# Designing a nanobody against an Oceanospirillaceae KOW-like domain protein

The target is the translation elongation factor KOW-like domain-containing protein from Oceanospirillaceae.

Target sequence: MKVTSHVQREQGEWILHTVMVEGCDVPFKFKRKGKYQSLKGARVNMTYYSGQEVVAGMNFEVMKVVRIKRG

Starting nanobody, numbered sequentially rather than by an antibody scheme: QVQLQESGGGLVQAGGSLRLSCAVSGITIDDSDMYWYRQAPGKQRELVAIIFSASYTPYADSAKGRFTISRDNTKNTVYLQMDNLKPEDTAVYYCNALSHTTDYWGQGTQVTVSS

A model of the two together, with the target as the first chain:
């Protein structure tokens, strides 16, 4: 999957990562303790499942990423 | 220097329409997740709409069917079209951009809906 954007936002003690990929409209999200070098333009392999996220009272569809690796 | 400048707020009668604009400089919105929030006096700030870099534009339940978020990448500008406005939509509306690792916020624009 080719990454078209990678944004990272502090959320408490975690960094919330949001990755968009070619051919999918729904964001891929995961939390990590640290910031990454941007994955924009890279190909990645992901293990994920569909889910929901709530931000400031708003609920929307996301893909929850279990594992992500360049490759 | 990144700047987000909201405009298009004002006083409007219930049932009316407004179009908010968020002009962005210093970054391109192509790669950003763009958000509209609002905050009424004495209330918590709430998320109204998102436009992700793809075509996915989720809305809060209170906005569905009445509000439309859009963007014009050639003008580096995000819009919030608000139709069938109600007094409970009265708030300061904020544009927010998440670009790479940084959140940027506008100063807000007041929307007041009279009965």
């Amino acid at each position: 999957m080719k990454v078209t954007s990678h944004v990272q936002r502090e959320q408490g003690e975690w960094i919330l990562h949001t990755v968009m990929v070619e051919g999918c409209d729904v964001p891929f999200k995961f939390k990590r303790k640290g910031k990454y070098q941007s994955l924009k333009g890279a190909r990645v392999n992901m293990t994920y499942y569909s889910g929901q996220e709530v931000v400031a009272g708003m609920n929307f569809e996301v893909m929850k990423v279990v594992r992500i690796k360049r490759g | 220097q990144v700047q987000l400048q909201e405009s298009g707020g004002g006083l409007v009668q219930a049932g009316g329409s407004l179009r908010l604009s968020c002009a962005v400089s210093g970054i391109t919105i192509d790669d950003s997740d763009m958000y509209w929030y609002r905050q009424a006096p004495g209330k918590q700030r709430e998320l109204v709409a998102i436009i992700f870099s793809a075509s996915y534009t989720p809305y809060a339940d209170s906005a569905k069917g009445r509000f439309t978020i859009s963007r014009d990448n050639t003008k580096n500008t995000v819009y919030l079209q608000m139709d069938n406005l109600k007094p409970e939509d009265t708030a300061v509306y904020y544009c927010n951009a998440l670009s790479h690792t940084t959140d940027y916020w506008g100063q807000g624009t007041q929307v007041t809906v009279s009965s």

All structures and effects on binding here are a prediction model's presumably reasonable guesses, and none has been measured.

## Design 1

Q: What do D33S in CDR1 and S53I in CDR2 do to the starting nanobody?

A: Together they are predicted to diminish binding, so the start remains the running best. D33 only grazes the target's V7 and T18, and serine makes no lasting contact. At position 53, isoleucine rests against the target's S5 but cannot keep serine's hydrogen bond to it. That lost bond is a plausible cause, though neither mutation is tested alone.

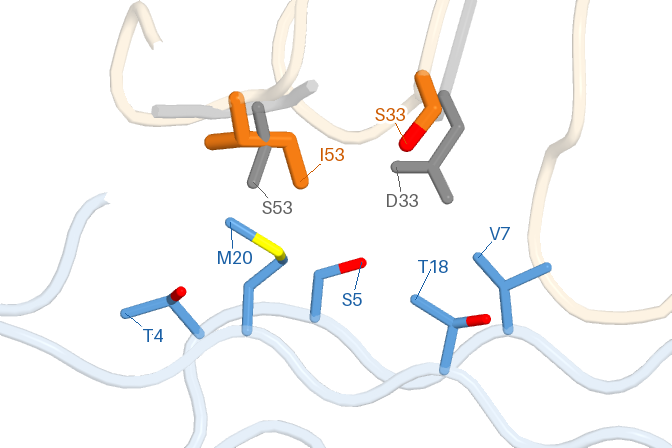
S53I and D33S, with old side chains in gray, new ones in orange, and the target's T4, S5, V7, T18 and M20 in blue. The close-ups each come from a single predicted structure, whose polar contacts are dashed; some don't hold up in repeat predictions, and the text doesn't count them.

## Design 2

Q: How does the nanobody fare with A54S and P58K in CDR2, plus S99D in CDR3?

A: Predicted binding diminishes sharply, and the mutations are dropped. Of the original residues, only P58 has substantial contacts, lying against the target's M58 and F60. A charged lysine probably suits that hydrophobic pair poorly, but the variant has no reliable placement on the target to show which mutation matters.

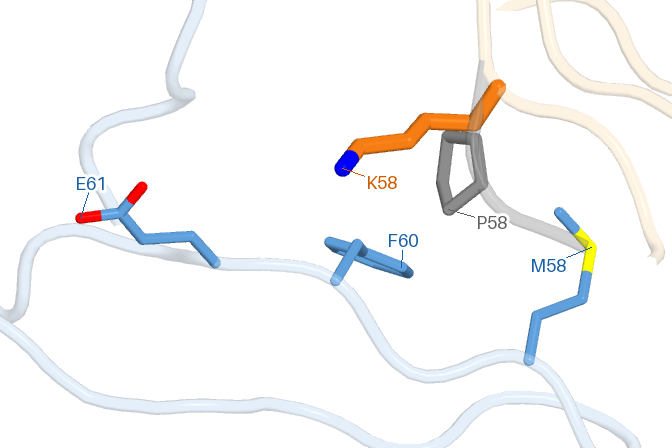
P58K beside the target's M58, F60 and E61.

## Design 3

Q: What happens with L98F alone, in CDR3?

A: It is predicted to diminish binding greatly, so leucine stays. L98 nestles against V7 and R9 on a target strand, whereas the phenylalanine variant cannot be positioned with confidence. Both side chains are hydrophobic, which suggests that size and shape matter here: a rigid ring may not fit where leucine does.

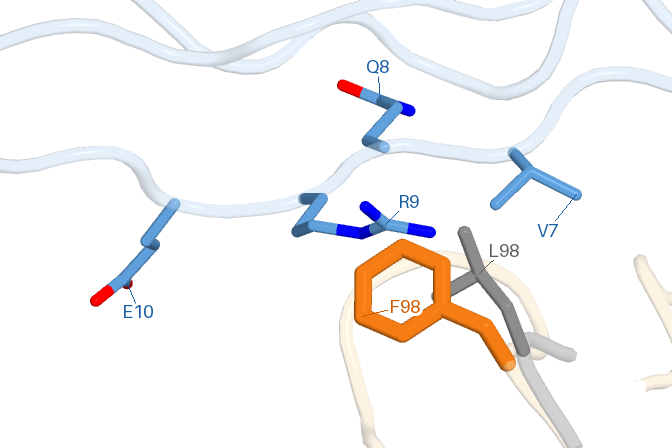
L98F with the target's V7, Q8, R9 and E10.

## Design 4

Q: What is the effect of H100G in CDR3?

A: This mutation is predicted to boost binding, and the design becomes the running best. Histidine's contact with the target's S38 disappears, but the hydrogen bond to the target's Q8 survives, since it joins backbone to backbone. Glycine's flexibility may let the loop make that bond with less strain, although no new contact explains the gain.

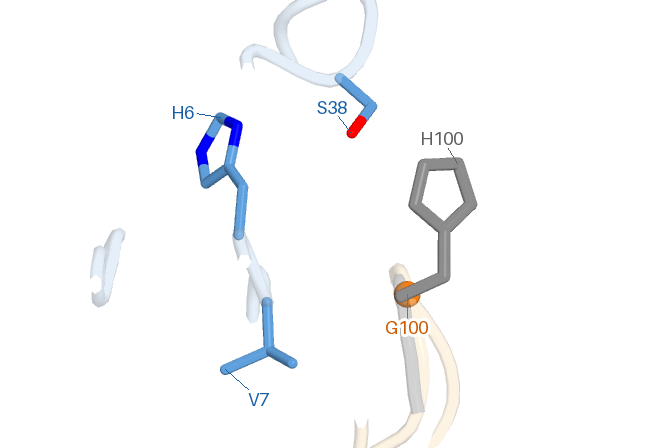
H100G near the target's H6, V7 and S38.

## Design 5

Q: With G100 in place, what do P58L and L98R do?

A: They are expected to diminish binding severely, and neither is kept. The nanobody sits differently on the target. Leucine at 58 touches the target's F60 but loses M58, while arginine at 98 gives up the contacts with the target's V7 and R9. Repulsion from R9 could contribute, but two parts of the interface change at once.

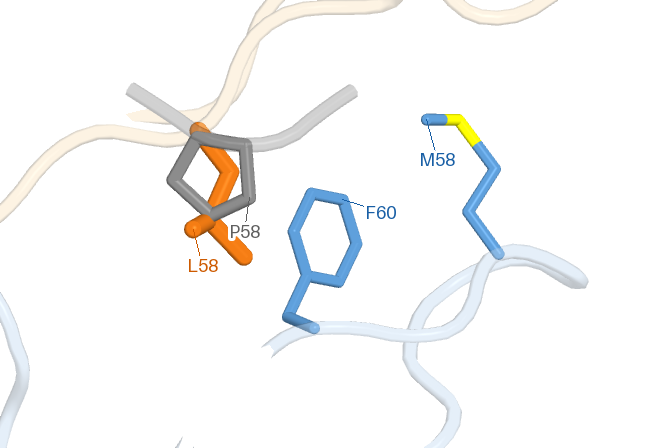
P58L alongside the target's M58 and F60.

## Design 6

Q: What comes of combining F52L in CDR2 with N96W and L98V in CDR3?

A: Modelled binding is greatly diminished, leaving the running best unchanged. F52 normally lies against the target's M20, P27 and F60, N96 hydrogen-bonds to its R9, and L98 meets its V7 and R9. No dependable complex emerges for the variant. Shrinking either hydrophobic side chain could loosen the fit, and tryptophan could crowd it.

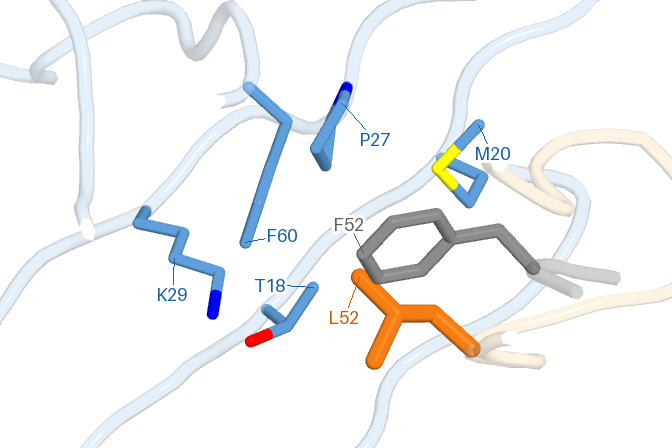
F52L among the target's T18, M20, P27, K29 and F60.

## Design 7

Q: How do Y56G in CDR2 and G100D in CDR3 affect the design?

A: The pair is predicted to diminish binding strongly and is set aside. Y56 rests on the target's D25 and P27 and hydrogen-bonds to the backbone of its E61, and glycine removes that whole side chain. Aspartate at 100 might also disturb the backbone bond to the target's Q8. The variant's placement is too uncertain to confirm either idea.

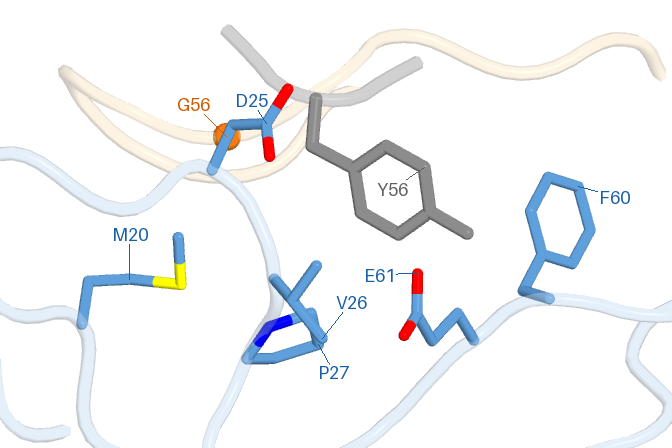
Y56G with the target's M20, D25, V26, P27, F60 and E61.

## Design 8

Q: What follows from D33Y in CDR1 with A54S and S55G in CDR2?

A: The three are predicted to boost binding, and all enter the running best. Where aspartate scarcely reached the target, Y33 lies against its V7, T18 and M20 and hydrogen-bonds to S5 and the T18 backbone. S54 turns alanine's faint contact into packing and a hydrogen bond with the target's D25, the bond going to its backbone. G55, like the serine it replaces, makes no stable contact.

These additions apparently outweigh two losses at the target's R9: packing by the binder's Y35 and the hydrogen bond from its N96. No single mutation can take the credit.

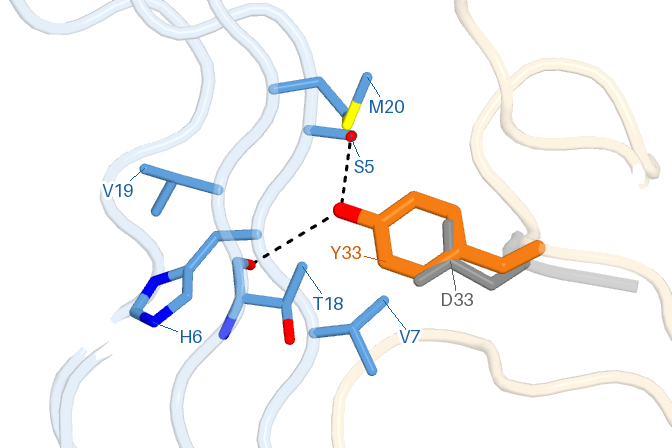
D33Y beside the target's S5, H6, V7, T18, V19 and M20.

## Design 9

Q: What do I50W and S54Y, both in CDR2, do to this running best?

A: They diminish predicted binding by a wide margin and are discarded. I50 sits against the target's M58 and F60, and S54 bonds to the backbone of its D25. Large aromatic rings may overfill either site, though the variant yields no trustworthy arrangement in which to check.

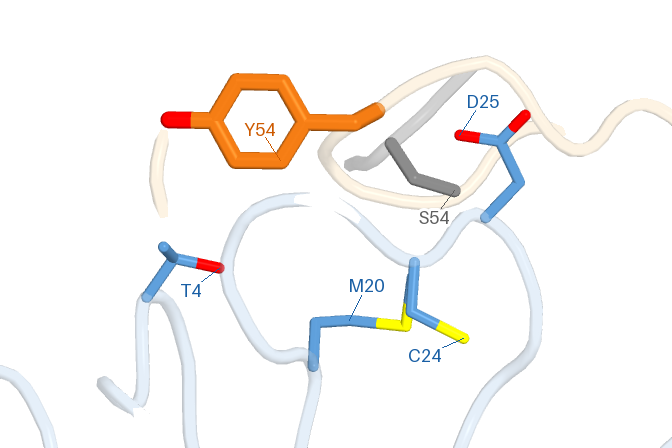
S54Y near the target's T4, M20, C24 and D25.

## Design 10

Q: How does a design with F52V, S54W and L98Q compare?

A: Binding is predicted to diminish steeply, so the running best stands. The nanobody no longer finds a convincing position. Valine offers less surface than F52 to the target's M20, P27 and F60, tryptophan lacks the hydroxyl that S54 offers its D25, and glutamine puts a polar group beside its V7. Any of these could be responsible.

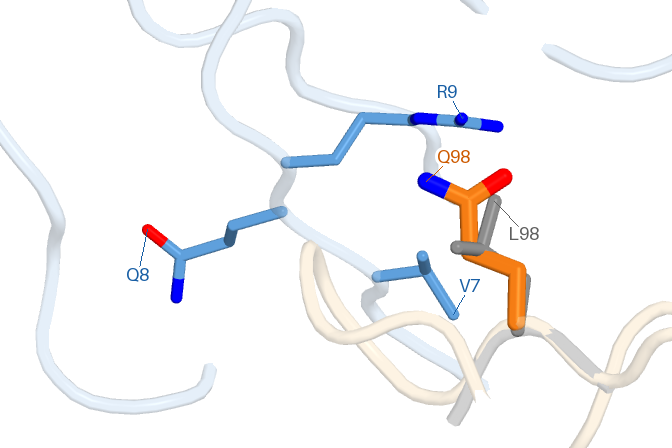
L98Q, laid onto the earlier design's pose, with the target's V7, Q8 and R9.

## Design 11

Q: What happens when D31E in CDR1 joins S99F and G100V in CDR3?

A: The set is predicted to diminish binding and is not carried forward. The contacts do little to explain why. E31 keeps the salt bridge to the target's K40, V100 keeps the backbone bond to its Q8, and F99 loses only a glancing touch on its V7. One possibility is that branched valine restricts a loop that benefits from glycine.

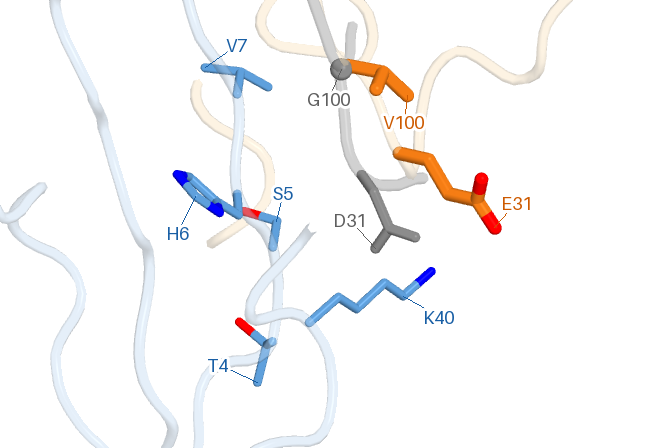
G100V and D31E with the target's T4, S5, H6, V7 and K40.

## Design 12

Q: What does T28S in CDR1 do?

A: Predicted binding is essentially unchanged, and the running best keeps T28. Neither threonine nor serine makes a persistent contact with the target, so removing a methyl group here presumably leaves the interface alone.

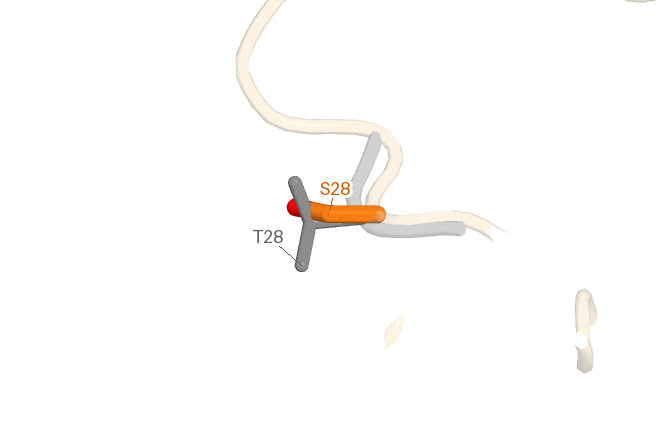
T28S, with no target residue close enough to be drawn.

## Design 13

Q: What is the result of S54A in CDR2 with T101N in CDR3?

A: These mutations are expected to diminish binding, so S54 and T101 stay. Alanine loses the hydrogen bond to the target's D25 backbone and only brushes that region. Asparagine replaces threonine's packing against the target's K35 with faint contacts to its Q8 and K35. The binder's Y56 gains packing on the target's E61, apparently too little to compensate. This fits a useful role for S54 without isolating it.

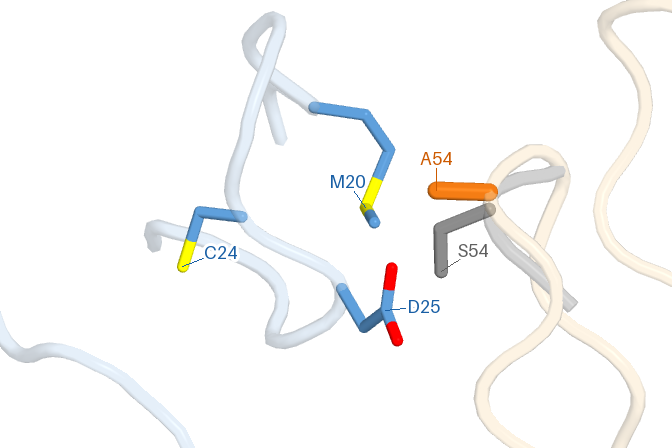
S54A beside the target's M20, C24 and D25.

## Design 14

Q: How does T101D perform on its own?

A: It leaves modelled binding about level, and T101 is retained. Aspartate keeps threonine's contact with the target's K35, adds a salt bridge to it, and lies against its Q8. The new charge pair may only repay the cost of drawing both groups away from water.

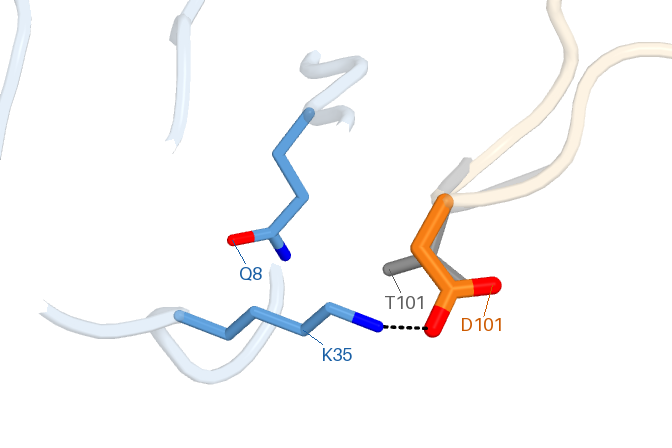
T101D with the target's Q8 and K35.

## Design 15

Q: What do Y33P in CDR1 and S53N in CDR2 do together?

A: They are predicted to boost binding, and both join the running best. Proline gives up tyrosine's hydrogen bonds and retains only its packing against the target's V7. Asparagine trades serine's bond to the target's S5 for one to T4 and also meets M20, which Y33 had covered. Meanwhile, the binder's D31 gains a backbone hydrogen bond to the target's S5.

Neighboring residues thus seem to take over some of tyrosine's work, and proline may stiffen CDR1 helpfully. The two mutations' contributions cannot be separated.

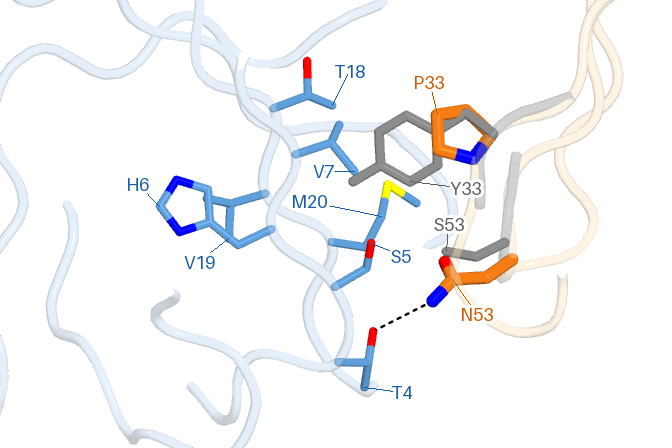
Y33P and S53N among the target's T4, S5, H6, V7, T18, V19 and M20.

## Design 16

Q: What is the effect of I50H in CDR2?

A: It is predicted to diminish binding markedly, so I50 stays. Isoleucine fits against both M58 and F60 of the target, while histidine merely skims M58. The binder's Y56 picks up a contact with F60, but this does not rescue the design. A flat, polar ring is probably a poor match for this hydrophobic patch.

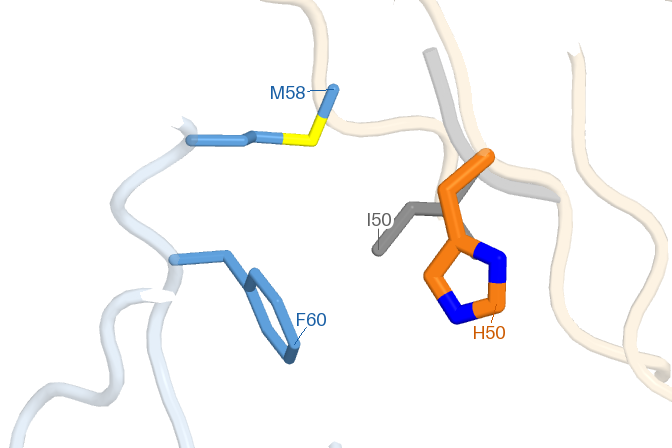
I50H next to the target's M58 and F60.

## Design 17

Q: What does I50D do at the same position?

A: Computed binding diminishes drastically, and the running best again keeps isoleucine. The variant has no credible bound arrangement. Aspartate would put a charge against the target's M58 and F60 while removing nonpolar surface, which is likely to be costly.

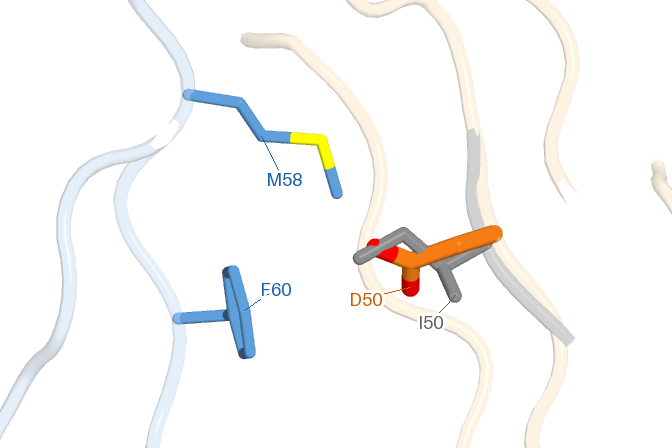
I50D, laid onto the earlier design's pose, with the target's M58 and F60.

## The overall best design

Design 15 is the overall best, carrying D33P, S53N, A54S, S55G and H100G relative to the start. Together these are predicted to boost binding greatly, and the interface is modelled with confidence.

Final sequence: QVQLQESGGGLVQAGGSLRLSCAVSGITIDDSPMYWYRQAPGKQRELVAIIFNSGYTPYADSAKGRFTISRDNTKNTVYLQMDNLKPEDTAVYYCNALSGTTDYWGQGTQVTVSS

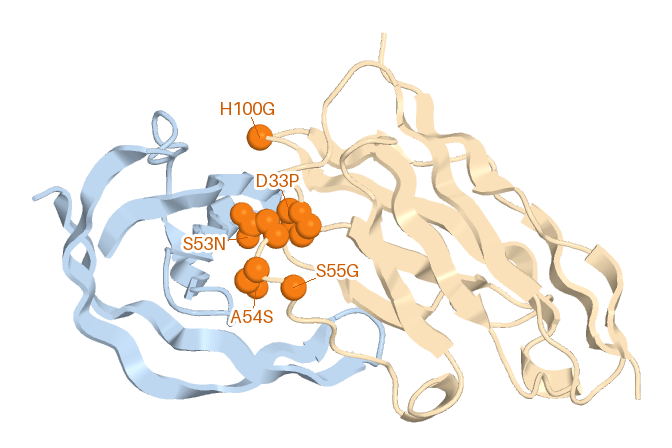
The whole final complex, with the target in pale blue, the binder in pale orange, and side chains that differ from the start as orange spheres.

## What this target wants from a binder

The predictions favor hydrophobic cover for the target's M58 and F60. The binder's I50 and P58 touch both, helped at M58 by framework residues L47 and A60. Aromatic F52 extends the cover to the target's M20 and P27, and Y56 reaches its D25 to P27 loop. In CDR3, leucine at 98 is favored against the target's V7 and R9. Single mutations support I50 and L98, while the evidence for F52, Y56 and P58 comes from combinations.

Around these, the predictions favor compact residues: proline at 33 together with asparagine at 53 near the target's T4 to V7 strand, serine at 54 for its D25 backbone, and glycine at 100 for the backbone bond to its Q8. The binder's acidic D31 and D103 pair with the target's K40 and R9, although an extra salt bridge from position 101 brings no clear predicted gain.

The predictions argue against polar or charged residues at 50 and phenylalanine at 98. Less directly, they also disfavor bulky aromatics at 50 or 54, smaller side chains at 52 or 56, and the other replacements tried at 58 and 98.